# Design review: a minibinder for a Pseudonocardia Asp23 family protein

## The starting design

The starting design is a 66-residue minibinder that pairs its first strand with a strand of the target, a cell envelope-related Asp23 family protein from Pseudonocardia (possibly one domain of it).

Target sequence: MNDIDVTDMNDTDIPVPPESGSCADTTHQAAAAVAAAVRACPLVAGLHPGDRDHTRTDHPDRDPVLGVRLDAGTVVVGVVGYHPTRVEDLARAVRRAVRGLHPDADVTVCVEDMLPTGPEPQ

Starting binder: PPEMVKLKRRGKVLEIPANWDVIATIEKRKDGKIMRIYLNSKGNIIAYFLYDPKTDETEAHWVLRQ

Structure prediction before any mutation:
Amino acid sequence: MNDIDVTDMNDTDIPVPPESGSCADTTHQAAAAVAAAVRACPLVAGLHPGDRDHTRTDHPDRDPVLGVRLDAGTVVVGVVGYHPTRVEDLARAVRRAVRGLHPDADVTVCVEDMLPTGPEPQ
Amino acid sequence: PPEMVKLKRRGKVLEIPANWDVIATIEKRKDGKIMRIYLNSKGNIIAYFLYDPKTDETEAHWVLRQ
Repeated sequence: MNDIDVTDMNDTDIPVPPESGSCADTTHQAAAAVAAAVRACPLVAGLHPGDRDHTRTDHPDRDPVLGVRLDAGTVVVGVVGYHPTRVEDLARAVRRAVRGLHPDADVTVCVEDMLPTGPEPQ
Repeated sequence: PPEMVKLKRRGKVLEIPANWDVIATIEKRKDGKIMRIYLNSKGNIIAYFLYDPKTDETEAHWVLRQ
């Protein structure tokens, strides 16, 4: 009389997960880093995806990065500024923040909205 | 060529060189329309957006091109 050794291993065929580090993951992480750098600018009130341009970086499993799109060597950033403000100062701050991460990037700055810094004048 | 900034309001776009000395501000007109104004260092209006809250329409206007 032979005892049968039961292997408990035949119900544990774990599917091999898809290889991680896809283009979507890398692009989303890069966009998130840009967004964080731009948010750190004192002249930037926030990021903005634009009314129609969908300035954003999507990911199948993560929240989209709003206000940043990465297009083959170009970084498009949509921001909310303050008023009154010098447009040159705002644009320079955003470009510096992006170029701190991507020194050779072509940066497109879109000023989508502006918030007051104090009581509305008049 | 100078780097450009896109100034956007409700689907309208004005592009200016990033190195222009321009102050952005907002003003409410007596007729209730809202202006988003771009002024040079002399206080002259270069361009503006005009929003009409009654119609939800926005216009973009150049005043002084440089």

Binder Lys6 and Lys8 make backbone hydrogen bonds along the target's Val109 to Val111, while binder Val22 and Ala24 do the same with the target's Val87 and Thr85. Nonpolar side chains gather around target Val87, and salt bridges reach target Arg86, Arg95, Arg99, Glu112 and Asp113.

All structures and binding effects here come from computation rather than experiment. Each step makes substitutions in the binder and is compared with the reference, the best design up to that point.

## The contacts around target Val87 and Arg95

Step 1 is Glu3→Asp + Val22→Pro. Glu3 lies in the N-terminal loop, resting on target Arg95 and forming salt bridges with it and Arg99. Val22, in another loop, both packs against and hydrogen-bonds to target Val87. The pair is predicted to weaken binding greatly, and no reliable pose emerges. Aspartate shortens the acid's reach and proline lacks a backbone NH, so either could be responsible.

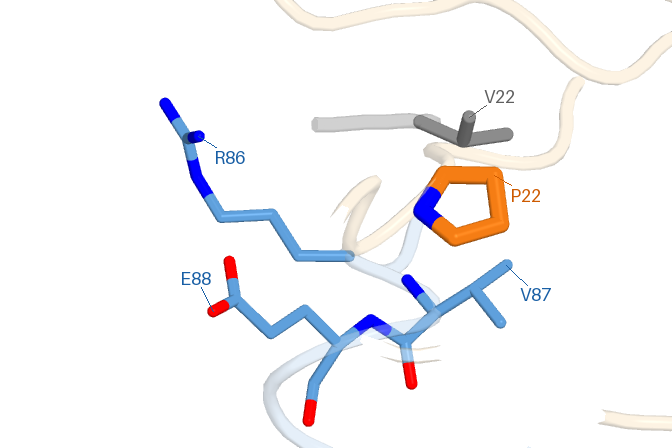
Val22→Pro laid onto the reference pose near target Arg86, Val87 and Glu88, with the old side chain gray, the new one orange and target residues blue. These views use one predicted model apiece and draw its polar contacts as dashes; a bond that most other predictions lack is treated as absent in the text.

Step 2, Glu3→Gln + Val22→Phe, changes the same partners of the target arginines and Val87. Predicted binding is much weaker, and the binder's placement is uncertain. Lost charge and added aromatic bulk are both plausible causes.

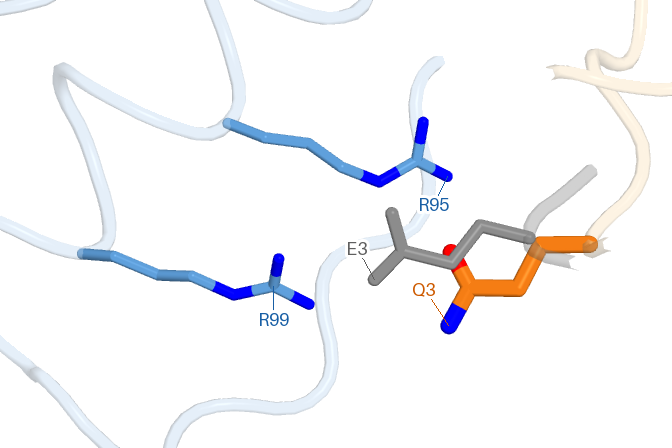
Glu3→Gln laid onto the reference pose beside target Arg95 and Arg99.

Step 3 makes Ile26→Leu in the third strand, where isoleucine leans on target His83. Predicted binding is essentially unchanged. Leucine keeps that contact, although binder Ala24 stops packing on target Met114. The site seems to accept either isomer, and the reference keeps isoleucine.

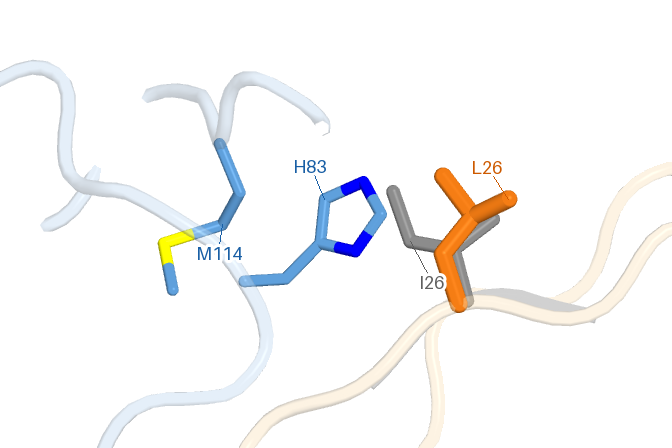
Ile26→Leu with target His83 and Met114.

Step 4, Glu3→Gln + Val22→Trp, returns to the residues facing target Arg95, Arg99 and Val87. It is predicted to weaken binding sharply, leaving no dependable pose. Tryptophan may crowd the nearby backbone pairing, but its effect cannot be separated from the loss of charge.

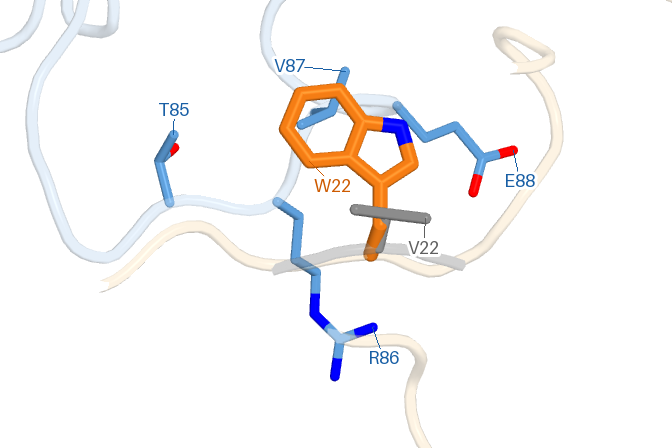
Val22→Trp laid onto the reference pose along target Thr85 to Glu88.

Step 5 changes only the valine against target Val87, with Val22→Asp. Modelled binding weakens severely, and the complex cannot be modelled with confidence. A substitution here is therefore enough on its own, probably because a charge is costly against a nonpolar partner.

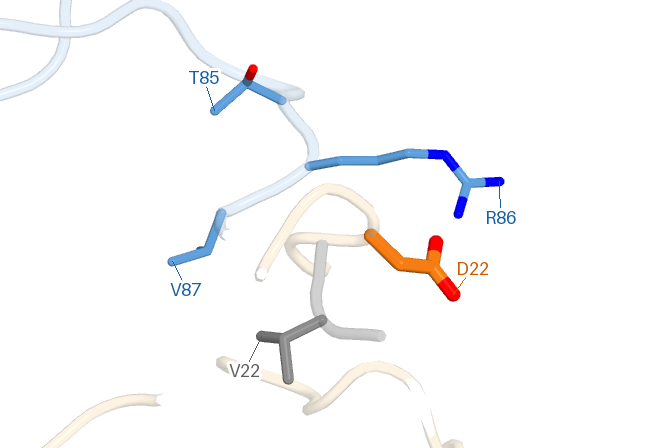
Val22→Asp laid onto the reference pose near target Thr85, Arg86 and Val87.

Step 6 is Ala24→Val, at a third-strand residue that hydrogen-bonds to the backbone of target Thr85 and touches Met114. This is predicted to weaken binding, and no trustworthy pose results. The space may be fitted closely to alanine's methyl group.

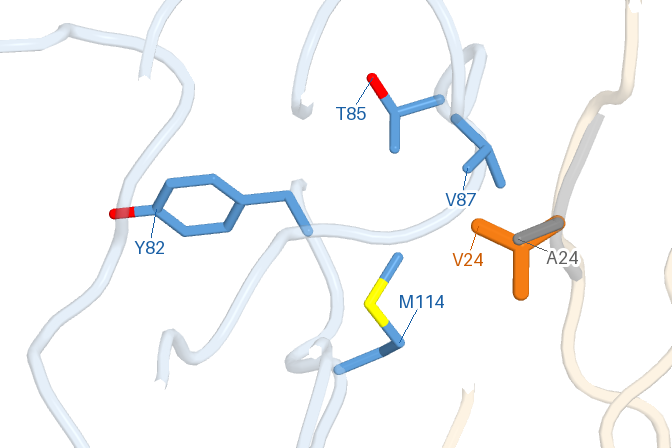
Ala24→Val among target Tyr82, Thr85, Val87 and Met114.

## The binder's sheet and flanking loops

Step 7 makes Leu39→Arg + Phe49→His in the fourth and fifth strands, where neither original residue has a lasting target contact. The pair is predicted to strengthen binding and becomes the reference. The new residues make no consistent contact either, yet binder Val5 now reaches target Ala91 and Val109, and binder Leu7 reaches target Val87. An indirect reseating of the first strand is a possible explanation, and neither substitution can be credited alone.

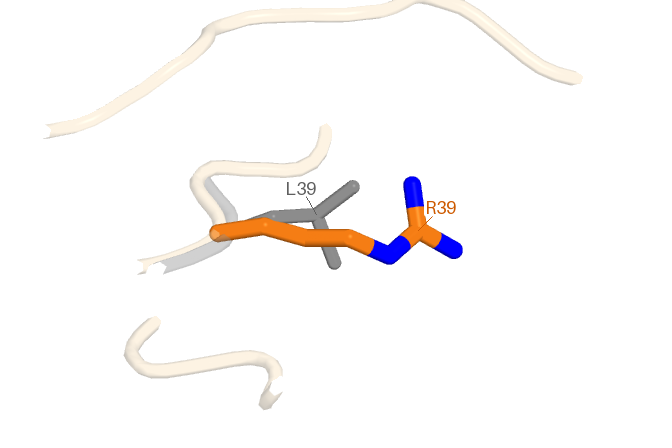
Leu39→Arg, with no target residue close enough to be drawn.

Step 8, Arg10→Tyr, alters a loop residue whose backbone hydrogen-bonds to target Asp51. A large weakening of binding is predicted. Tyrosine only grazes Asp51, perhaps because the loop shifts or loses a helpful positive charge near that acid.

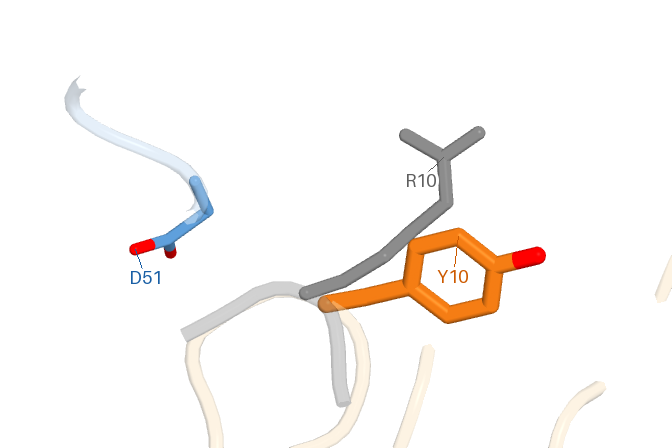
Arg10→Tyr beside target Asp51.

Step 9 combines Val22→His + Ile26→His, replacing the side chains that meet target Val87 and His83. The variant is predicted to weaken binding greatly and has no well-defined pose. Polar rings may suit these packing sites poorly, though the share of each is unknown.

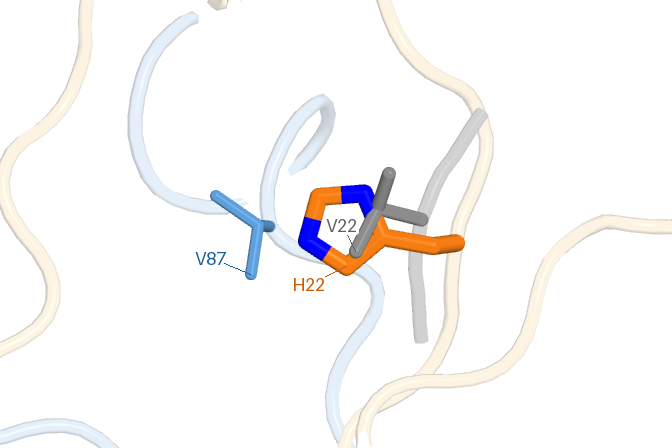
Val22→His near target Val87.

Step 10 is Glu3→Ala + Asp21→Thr. Glu3 bridges to target Arg95 and Arg99, while Asp21, in a loop, pairs with target Arg86 but sits near the like charge of Glu88. Predicted binding falls steeply. Ala3 scarcely meets Arg95, Thr21 hydrogen-bonds to Glu88, and binder Val5 loses target Ala91 and Val109. The new hydrogen bond apparently cannot make up for the lost salt bridges and packing.

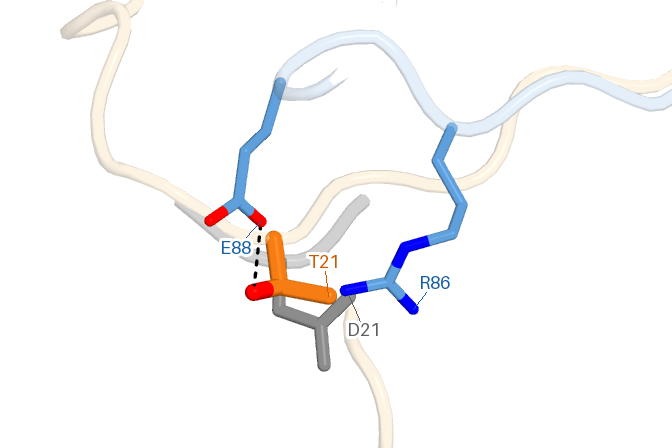
Asp21→Thr with target Arg86 and Glu88.

Step 11, Ala24→Ser, revisits the alanine against target Thr85 and Met114. It is predicted to weaken binding drastically, with no credible pose. Serine is barely larger, so its hydroxyl is the likely problem. Together with the valine result, this suggests a site that needs something both small and nonpolar.

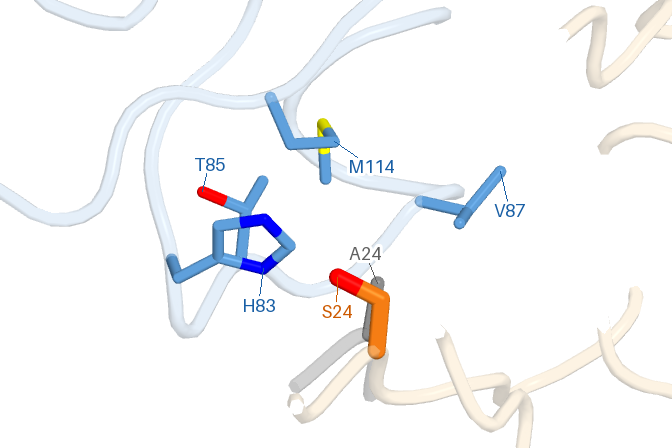
Ala24→Ser among target His83, Thr85, Val87 and Met114.

Step 12 makes Ala18→Lys + Ile23→Met. Ala18, in a loop, brushes target Glu88, Ala91 and Arg95, and Ile23, in the third strand, lightly touches target Pro84 to Arg86. Binding is predicted to be far weaker, and the pose becomes uncertain. Such faint original contacts do not explain the result, although lysine could crowd the helix or methionine could support the strand less well.

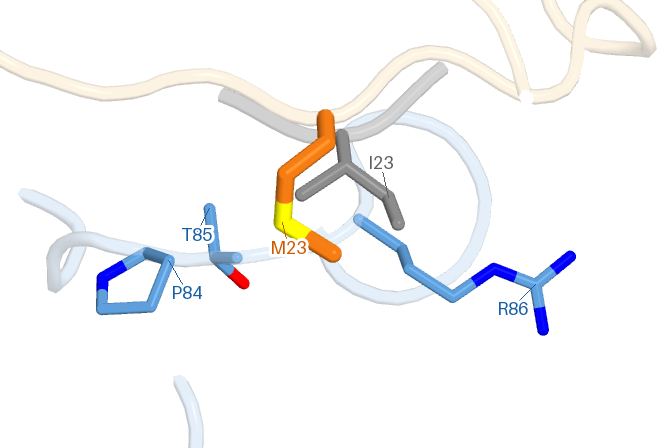
Ile23→Met beside target Pro84, Thr85 and Arg86.

## Along the target strand from Thr108 to Met114

Step 13 is Arg36→His in the fourth strand, where arginine forms a salt bridge with target Asp113 and packs on Met114. It is predicted to strengthen binding and is carried into the reference. Histidine gives up the salt bridge but stays on Met114, which binder Ile26 now also touches. Binder Asp21 is no longer close to target Glu88, and binder Arg10 and Gly11 lose their hydrogen bonds to target Asp51. Better packing around Met114 may outweigh the polar losses. Since the Asp51 bonds prove dispensable here, their loss alone is unlikely to explain step 8.

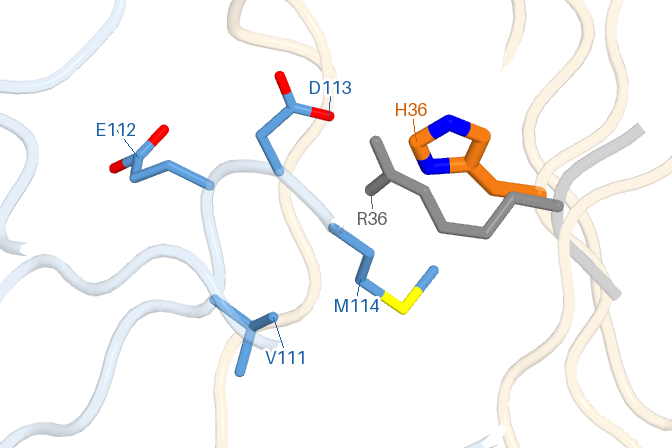
Arg36→His alongside target Val111, Glu112, Asp113 and Met114.

Step 14, Leu7→Ile, changes a first-strand side chain lodged against target Val87 and Val111. The swap is predicted to weaken binding severely, and no convincing pose remains. Isoleucine is the same size but branches nearer the backbone, so exact shape probably matters here.

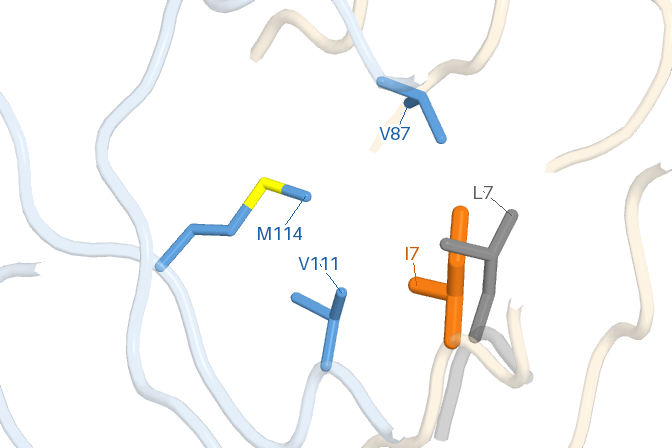
Leu7→Ile among target Val87, Val111 and Met114.

Step 15 joins Glu3→Tyr + Lys6→Ala. Glu3 holds the target arginines, and Lys6 lies across target Thr108 and Cys110 while its backbone pairs with Val109 and Val111. Predicted binding weakens. Tyr3 rests on Arg95 without salt bridges, and Ala6 keeps the backbone pairing and Cys110 but misses Thr108. Binder Met4 also loses its backbone hydrogen bond to target Arg95, and binder Val5 leaves target Val109. Either substitution could have loosened this end of the strand.

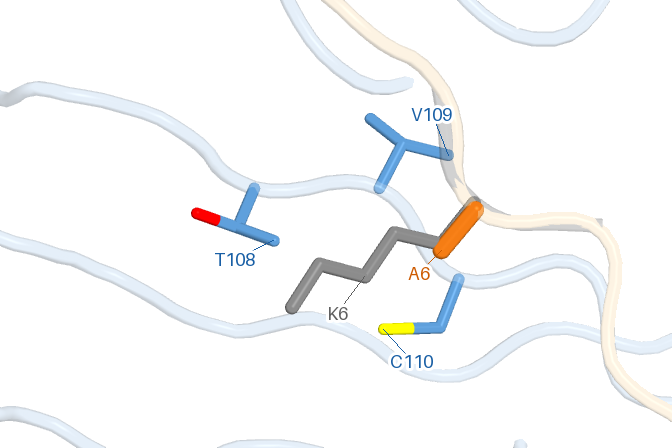
Lys6→Ala over target Thr108, Val109 and Cys110.

Step 16 makes Lys6→Tyr alone, at the lysine covering target Thr108 and Cys110. It is predicted to weaken binding greatly. Tyrosine retains the lysine's contacts, so these do not explain the drop. Elsewhere, binder Val5 loses target Ala91 and Val109, and binder Asp21 again approaches target Glu88, suggesting that the binder sits differently.

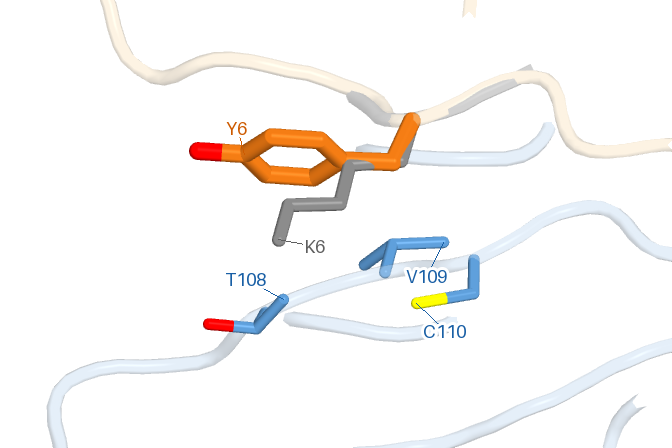
Lys6→Tyr over target Thr108, Val109 and Cys110.

Step 17 is Lys8→Leu. This first-strand lysine packs on target Cys110 and Glu112, forms a salt bridge with the latter and pairs with the backbone of Val111. Predicted binding holds about level, and the reference keeps lysine. Leucine preserves everything except the salt bridge, implying that the charge adds little.

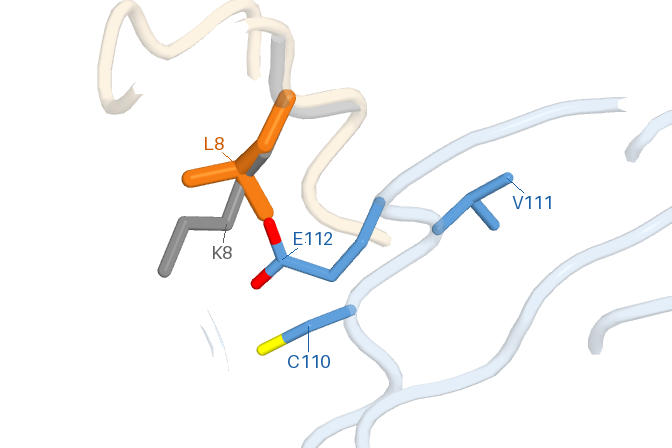
Lys8→Leu with target Cys110, Val111 and Glu112.

## The final complex

The best design is the reference from step 13, carrying Arg36→His + Leu39→Arg + Phe49→His. Its interface is modelled with confidence, and it is predicted to bind far more strongly than the starting design.

Final binder: PPEMVKLKRRGKVLEIPANWDVIATIEKRKDGKIMHIYRNSKGNIIAYHLYDPKTDETEAHWVLRQ

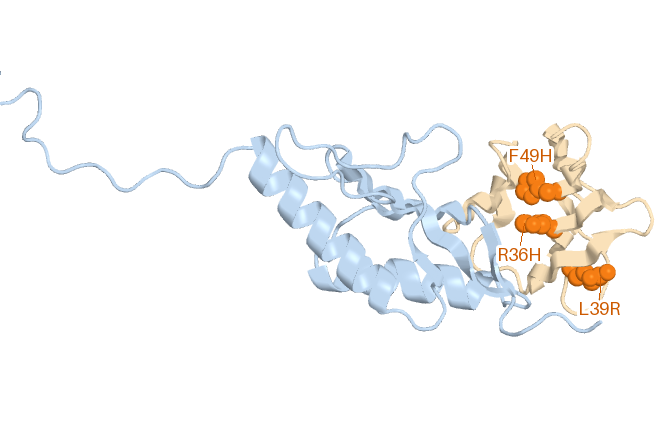
The whole final complex, with the target pale blue, the binder pale orange and side chains that differ from the start as orange spheres.

## What this target wants

The predictions favor backbone pairing with target Val109, Val111, Thr85 and Val87, supported by closely fitted nonpolar side chains. In the binder, that means leucine at position 7, a compact valine at 22 and alanine at 24. Binder Val5 packing on target Ala91 and Val109 tends to accompany stronger predicted binding. Near target Met114, histidine is favored over arginine at binder position 36, and position 26 accepts isoleucine or leucine. Away from the interface, binder Arg39 and His49 are favored as a pair.

Charges differ in value. The salt bridges from binder positions 8 and 36 appear expendable, whereas Lys6 and Arg10 are worth keeping. Retaining binder Glu3 and Asp21 opposite the target arginines is prudent, although neither was changed alone.

The predictions argue against branching near the backbone at binder position 7, extra bulk or a hydroxyl at 24, and tyrosine at 6 or 10. They also disfavor an acid at 22 and, less certainly, proline or an aromatic ring there.